# Minibinder variants against a ParE-like toxin

The target is a type II bacterial toxin-antitoxin system ParE-like toxin domain-containing protein from Gammaproteobacteria.

Target sequence: MSEEQNQAEIEVYQTNRFEKALDKLPQQFRSVVEDEIDAIVENPELGELKKGDLSYLRVHKFKLNNQLTLLGYSWNQSQLIIHLLSLGSHENFYQQQKKMRKSDLKLIR

Starting binder: MSRYERAERRLRRINRRSREKDDDGPLGVIPRKNYVVVTAKDSPFGPLLRRIARMIPAVRRAEGTPEEERLLDELERLLDELERVVRAR

Folding the sequences together gives this model.
Amino acid sequence: MSEEQNQAEIEVYQTNRFEKALDKLPQQFRSVVEDEIDAIVENPELGELKKGDLSYLRVHKFKLNNQLTLLGYSWNQSQLIIHLLSLGSHENFYQQQKKMRKSDLKLIR
Amino acid sequence: MSRYERAERRLRRINRRSREKDDDGPLGVIPRKNYVVVTAKDSPFGPLLRRIARMIPAVRRAEGTPEEERLLDELERLLDELERVVRAR
């Protein structure tokens, strides 16, 4: 029922920048992001897998306070690990992900 | 309030205390409804955090069984250690 037969325990980690972005939100909006994370944990391939230099990155898009919001994460199916990497608006999202690429890759290895 | 709910509330207080220390980042295990978040994978305290993170679903799965009490004893012991680590920072 609550546990899928082919799935062991998924471990979830977050970056400091993700945590700070989430903490800045009022509680009602923070709850919306947490619901979207629930959806990702239930289906880790929910976010669109990116290509090229960001090929480790999946991006899940949703509305938060009537604004398009992007949640960047990685999914390692072999280890059953999700890393929540970033949360932000579309306008500066990919620029930030490219800037953080080296540190993110060291974390998710 | 159940024994598990008290343990979860205790963990949330420890997380808050860790965040109030202006240091190199919080030590946290954040239980959510359907998952548990760990905030310091590569820290020296990572193994303790991961062990706590794994205990939470195990206690939830053991609800209503004799194993639940044993798992809660272990979880509480780990929370004692985490609290000690947070205080020492």

All structures and binding effects here are model predictions, so experiments could tell a different story.

## The binder's second strand and second helix

The first variant changes V to F at position 36, where the binder's valine only grazes target V12. Predicted affinity falls sharply, so the starting design remains the current lead. The model cannot place this variant reliably, perhaps because the bulky ring disturbs the way the second strand sits in the binder.

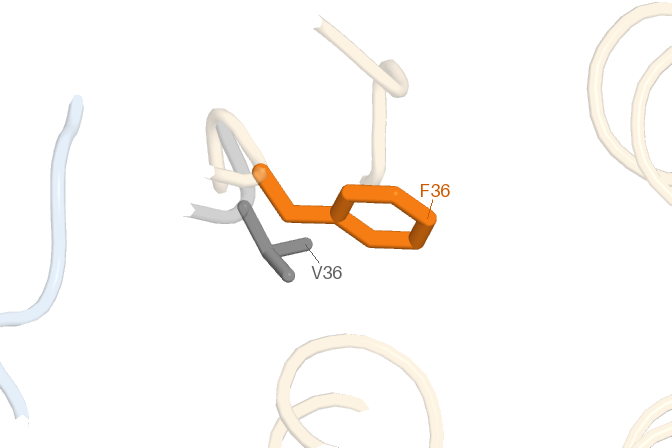
V to F at position 36, with the old side chain gray and the new one orange; target residues, blue in close-ups, are too distant to appear here. Throughout, dashed lines are the polar contacts of just the one model drawn; only those that persist from model to model count as bonds in the text.

On the second helix, binder R61 forms a salt bridge with target E9. Changing R to H at position 61 leaves predicted affinity about level, and the current lead stays. The histidine finds no lasting partner, and binder V37 and P57 lose their packing against target V12 and E9, respectively. The bridge seems to contribute little.

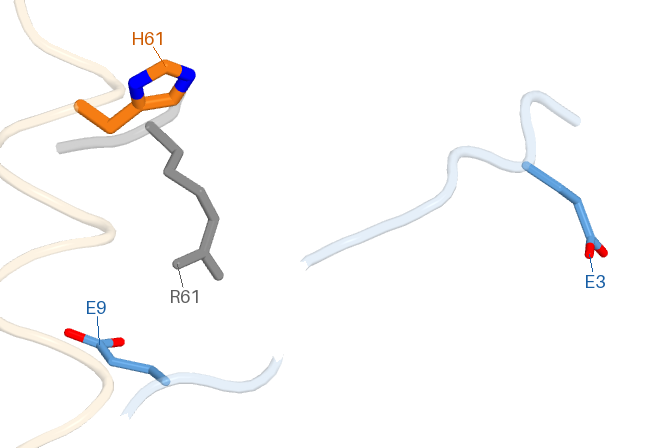
R to H at position 61, with target E3 and E9.

The next variant combines P to N at position 26, V to F at position 37 and V to F at position 38. In the current lead, P26 brushes target N16 and E19, and V37 rests against target V12 and Q14. Binder V38 lies against target Y13 and makes backbone hydrogen bonds with target V12 and Q14. The predicted effect is negative, and no dependable binding arrangement emerges. Larger rings might crowd the paired strands, though no single change can be blamed.

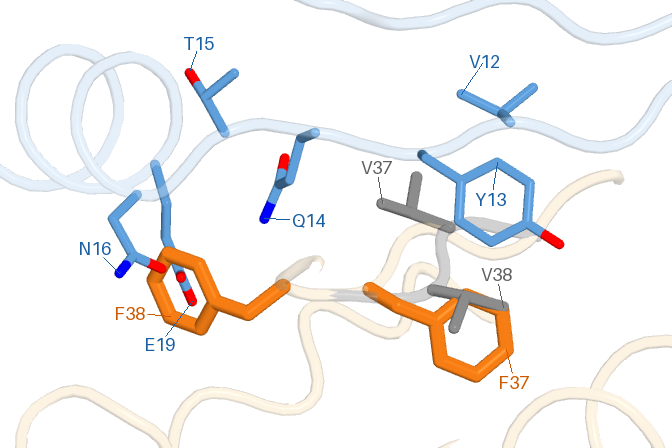
V to F at positions 37 and 38, overlaid on the earlier design's pose, with target V12 through N16 and E19.

Back on the second helix, R to W at position 50 replaces an arginine that leans on target Y13. This variant is less likely to bind, by the model, and is set aside. Its placement is uncertain, but a rigid indole may fit poorly where a flexible chain could bend around the tyrosine.

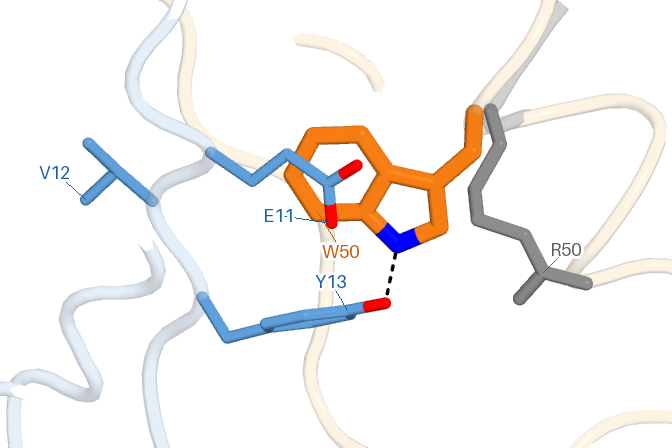
R to W at position 50, with target E11, V12 and Y13.

## The loops flanking the second strand

Binder Y35 covers a patch formed by target V12, I37, D38 and V41. With Y to R at position 35, predicted affinity decreases, so the tyrosine stays. The arginine gains a salt bridge to target D38 and still meets V41, but gives up V12 and I37. Binder R32 also picks up new contacts while coming close to the like-charged target R30. Covering the nonpolar patch probably matters more than pairing with its acid.

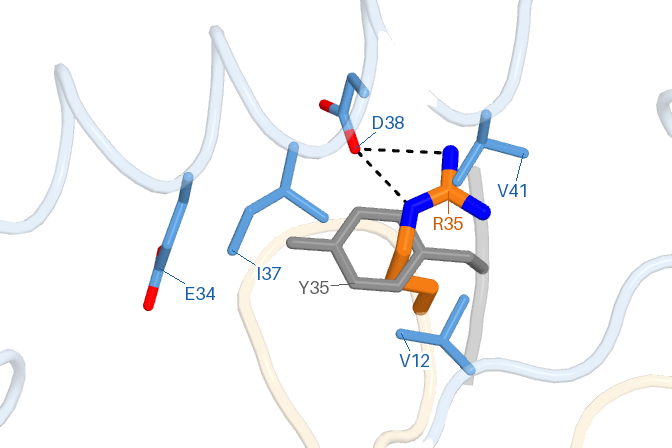
Y to R at position 35, with target V12, E34, I37, D38 and V41.

Another variant joins R to N at position 32, Y to L at position 35 and R to I at position 50. Binder R32 packs and pairs its charge with target E34, while Y35 covers the patch just described and R50 meets target Y13. Predicted affinity falls steeply, and none of the changes is kept. The model settles on no clear complex, possibly because several contacting side chains are shortened at once.

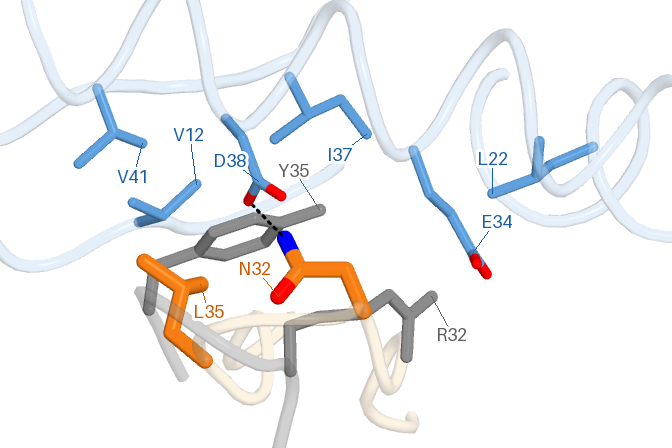
Y to L at position 35 and R to N at position 32, with target V12, L22, E34, I37, D38 and V41.

In the loop after the strand, K to F at position 41 replaces a lysine lying against target Y13. Predicted affinity rises sharply, and this variant becomes the current lead. The phenylalanine contacts target Y13, Q14, H83 and L107. Binder D42 now also reaches target L107, and binder Y35 adds a hydrogen bond to target D38. This partly aromatic, partly aliphatic surface likely suits a hydrophobic side chain better than a charged one, which is costly to shield from water.

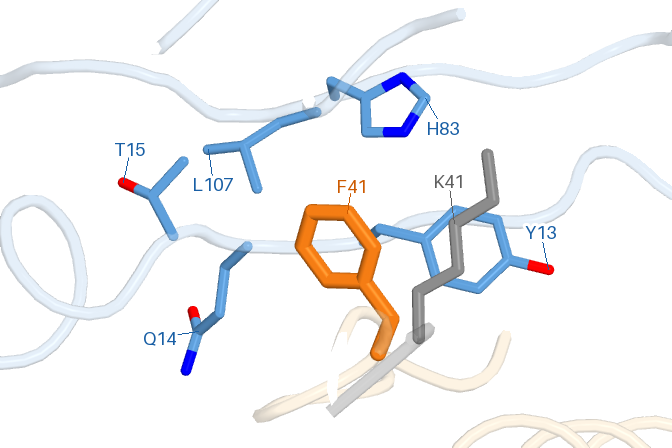
K to F at position 41, with target Y13, Q14, T15, H83 and L107.

## Around target E19, K20 and D23

G to Q at position 28 adds a side chain on the binder's first strand, where glycine has no consistent contact with the target. The predicted effect is positive, and the change joins the current lead. The glutamine only skims target E19, but binder R19 gains packing against target D23 and binder T39 gains a hydrogen bond to target Q14. The benefit may therefore be indirect, through better seating of other residues.

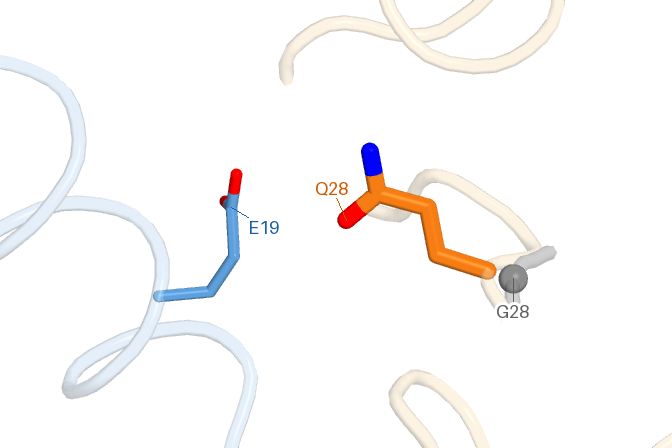
G to Q at position 28, with target E19.

The binder's own D23 sits in a loop, in light contact with target K20. After D to S at position 23, predicted affinity falls, and the current lead is unchanged. The serine makes no persistent contact, binder R19 loses its packing against target D23, and binder T39 lets go of target Q14 and E19. This loop may help position the residues around it.

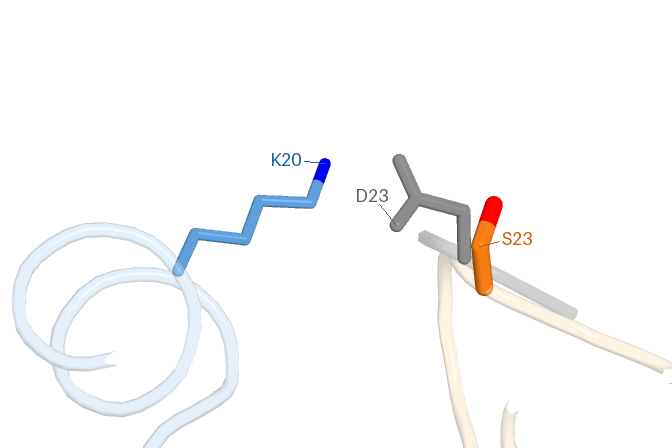
D to S at binder position 23, with target K20.

R to Y at position 19, Y to K at position 35 and D to W at position 42 come together. Beforehand, binder R19 forms salt bridges from the first helix to target E19 and D23, Y35 covers its patch, and D42 touches target L107. The variant is far less likely to bind, by the model, and is dropped. Y19 still meets both acids, K35 pairs with target E34 and D38 but leaves V12 and V41, and W42 finds no regular partner. Lost nonpolar coverage would echo the arginine at position 35, although the effects cannot be separated.

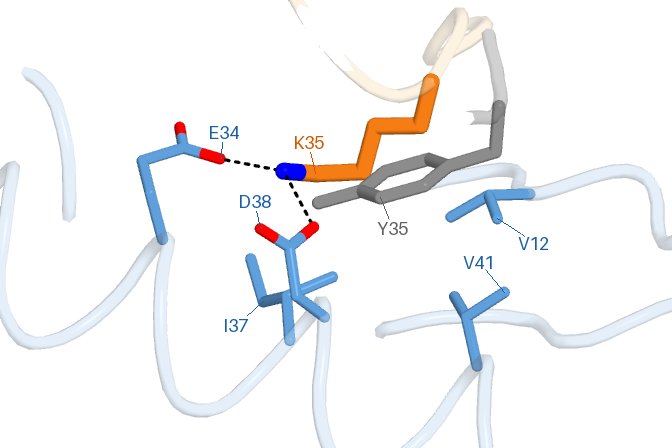
Y to K at position 35, with target V12, E34, I37, D38 and V41.

The following variant carries R to H at position 19, D to P at position 23 and A to G at position 40. Binder R19 bridges to target E19 and D23, binder D23 grazes target K20, and binder A40 brushes target Q14 and N16. Predicted affinity increases, and all three changes enter the current lead. H19 hydrogen-bonds to the same acids, P23 and G40 touch the target only lightly, and binder P57 packs against target E9. Proline might steady the loop in a way serine cannot, but the contacts do not reveal which change helps.

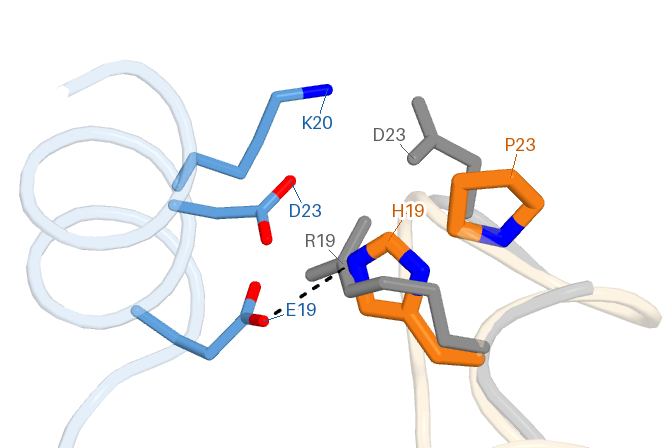
R to H at position 19 and D to P at position 23, with target E19, K20 and D23.

## The surface around target Y13, H83 and L107

Next come H to R at position 19, Q to L at position 28 and F to P at position 41. Binder H19 bonds to target E19 and D23, Q28 skims target Q14 and E19, and F41 spans target Y13, Q14, H83 and L107. The predicted effect is strongly negative, so the current lead stands. R19 restores its salt bridges and L28 rests on target E19, while P41 reaches only target Y13. Proline, small and restrictive to the backbone, is a plausible culprit, though it is not tested alone.

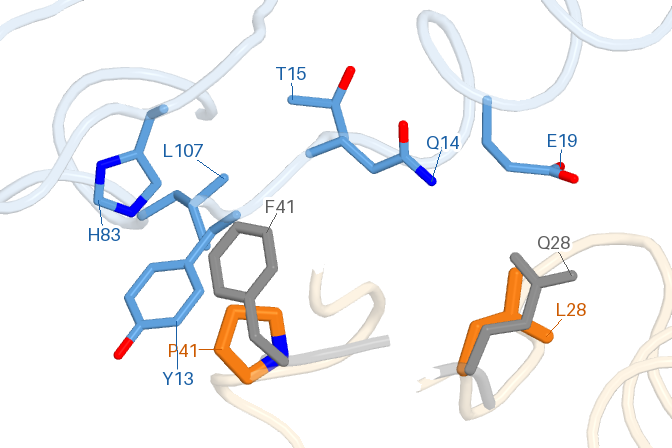
F to P at position 41 and Q to L at position 28, with target Y13, Q14, T15, E19, H83 and L107.

A further variant makes D to E at position 24, F to I at position 41 and P to N at position 57. Binder D24 has a backbone hydrogen bond to target N16 and a salt bridge to target K20, F41 spans the same surface, and P57 sits against target E9. Predicted affinity hardly moves, and the changes are not adopted. E24 preserves its interactions and N57 adds a hydrogen bond to target E9, whereas I41 contacts only target Y13. Hydrophobic character at position 41 may matter more than the ring's reach, or the other changes may compensate.

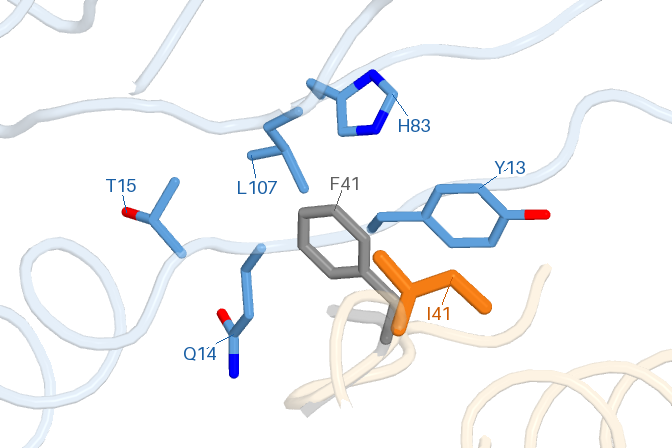
F to I at position 41, with target Y13, Q14, T15, H83 and L107.

## Along the target strand from E11 to Q14

V to E at position 36 alters the binder valine that lightly touches target V12. Predicted affinity decreases greatly, and valine is retained. As with phenylalanine, the model finds no trustworthy placement. Since both a ring and a charge fare badly, this strand-favoring residue probably supports the binder's own structure.

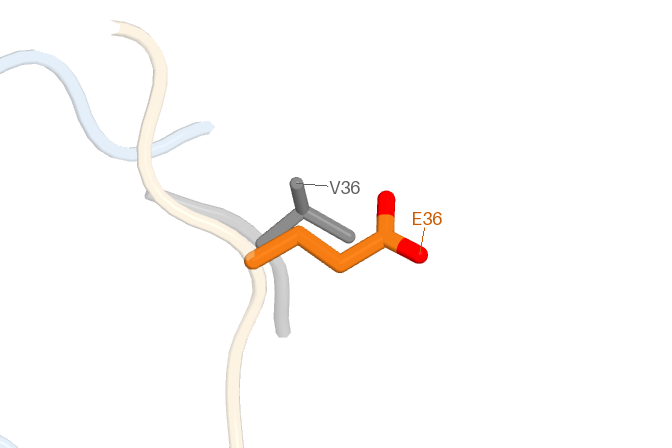
V to E at position 36, with no target residue near enough to be shown.

Binder R54, on the second helix, forms a salt bridge with target E11. For R to K at position 54, the predicted effect is roughly neutral, and the current lead keeps arginine. Lysine makes the same bridge, suggesting that either positive group serves.

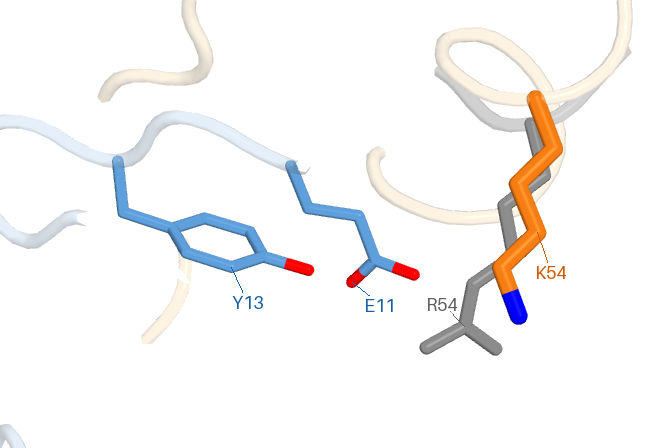
R to K at position 54, with target E11 and Y13.

Another combination is D to L at position 24, P to S at position 26 and V to D at position 38. Binder D24 engages target N16 and K20, P26 brushes target N16 and E19, and V38 pairs with the target strand while resting on its Y13. By the model, binding becomes much less likely, and the variant is discarded. No reliable complex is available to inspect. A charge within the strand pairing could be costly, as could losing the bridge to target K20.

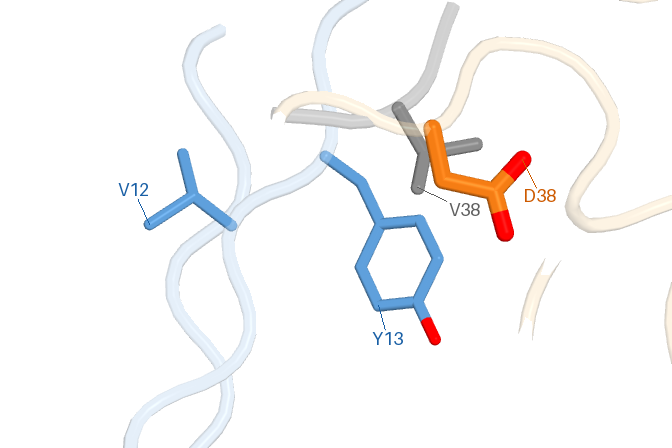
V to D at position 38, with target V12 and Y13.

R to K at position 50 again replaces the arginine beside target Y13. Predicted affinity is essentially unchanged, and the current lead stays. Lysine also lies against that tyrosine, which suggests that a long, flexible, positive chain fits here better than tryptophan.

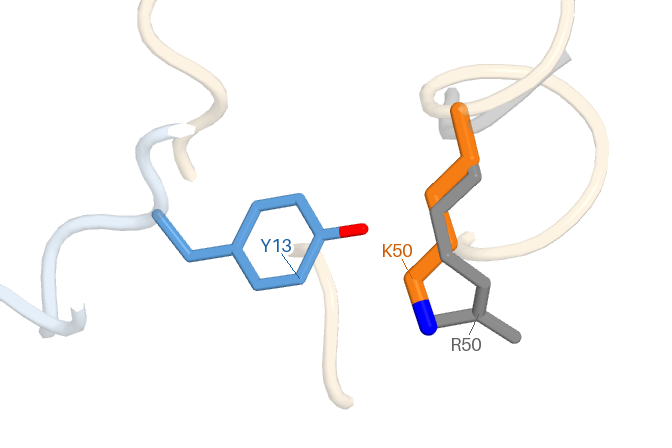
R to K at position 50, with target Y13.

## The whole interface

The best design overall carries R to H at position 19, D to P at position 23, G to Q at position 28, A to G at position 40 and K to F at position 41. Its predicted affinity is far above that of the start, and its interface is modelled with confidence.

Final binder: MSRYERAERRLRRINRRSHEKDPDGPLQVIPRKNYVVVTGFDSPFGPLLRRIARMIPAVRRAEGTPEEERLLDELERLLDELERVVRAR

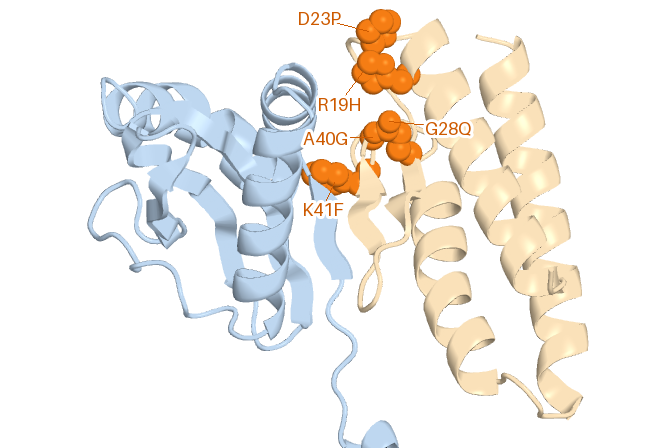
The final complex, with the target pale blue, the binder pale orange and side chains that differ from the start as orange spheres.

The predictions favor a binder strand that pairs with target V12 and Q14 through V38, with valines at positions 36 to 38 and hydrophobic packing at both ends. At one end, binder Y35 covers target V12, I37 and V41. At the other, binder F41, the clearest single improvement, covers target Y13, H83 and L107.

Around that core, the model favors polar partners for the target's charges: binder H19 for target E19 and D23, an acid at position 24 for target K20, binder R32 for target E34 and D38, and R or K at position 54 for target E11. Position 50 also accepts R or K, while the salt bridge from position 61 appears dispensable. Binder Q28 is favored in its own right, and H19, P23 and G40 as a set.

The predictions argue against a ring or an acid at position 36, a positive charge at 35 or 41, tryptophan at 50 and serine at 23. Rings at 37 and 38, an acid at 38 and proline at 41 also look risky, though that evidence comes only from combined changes.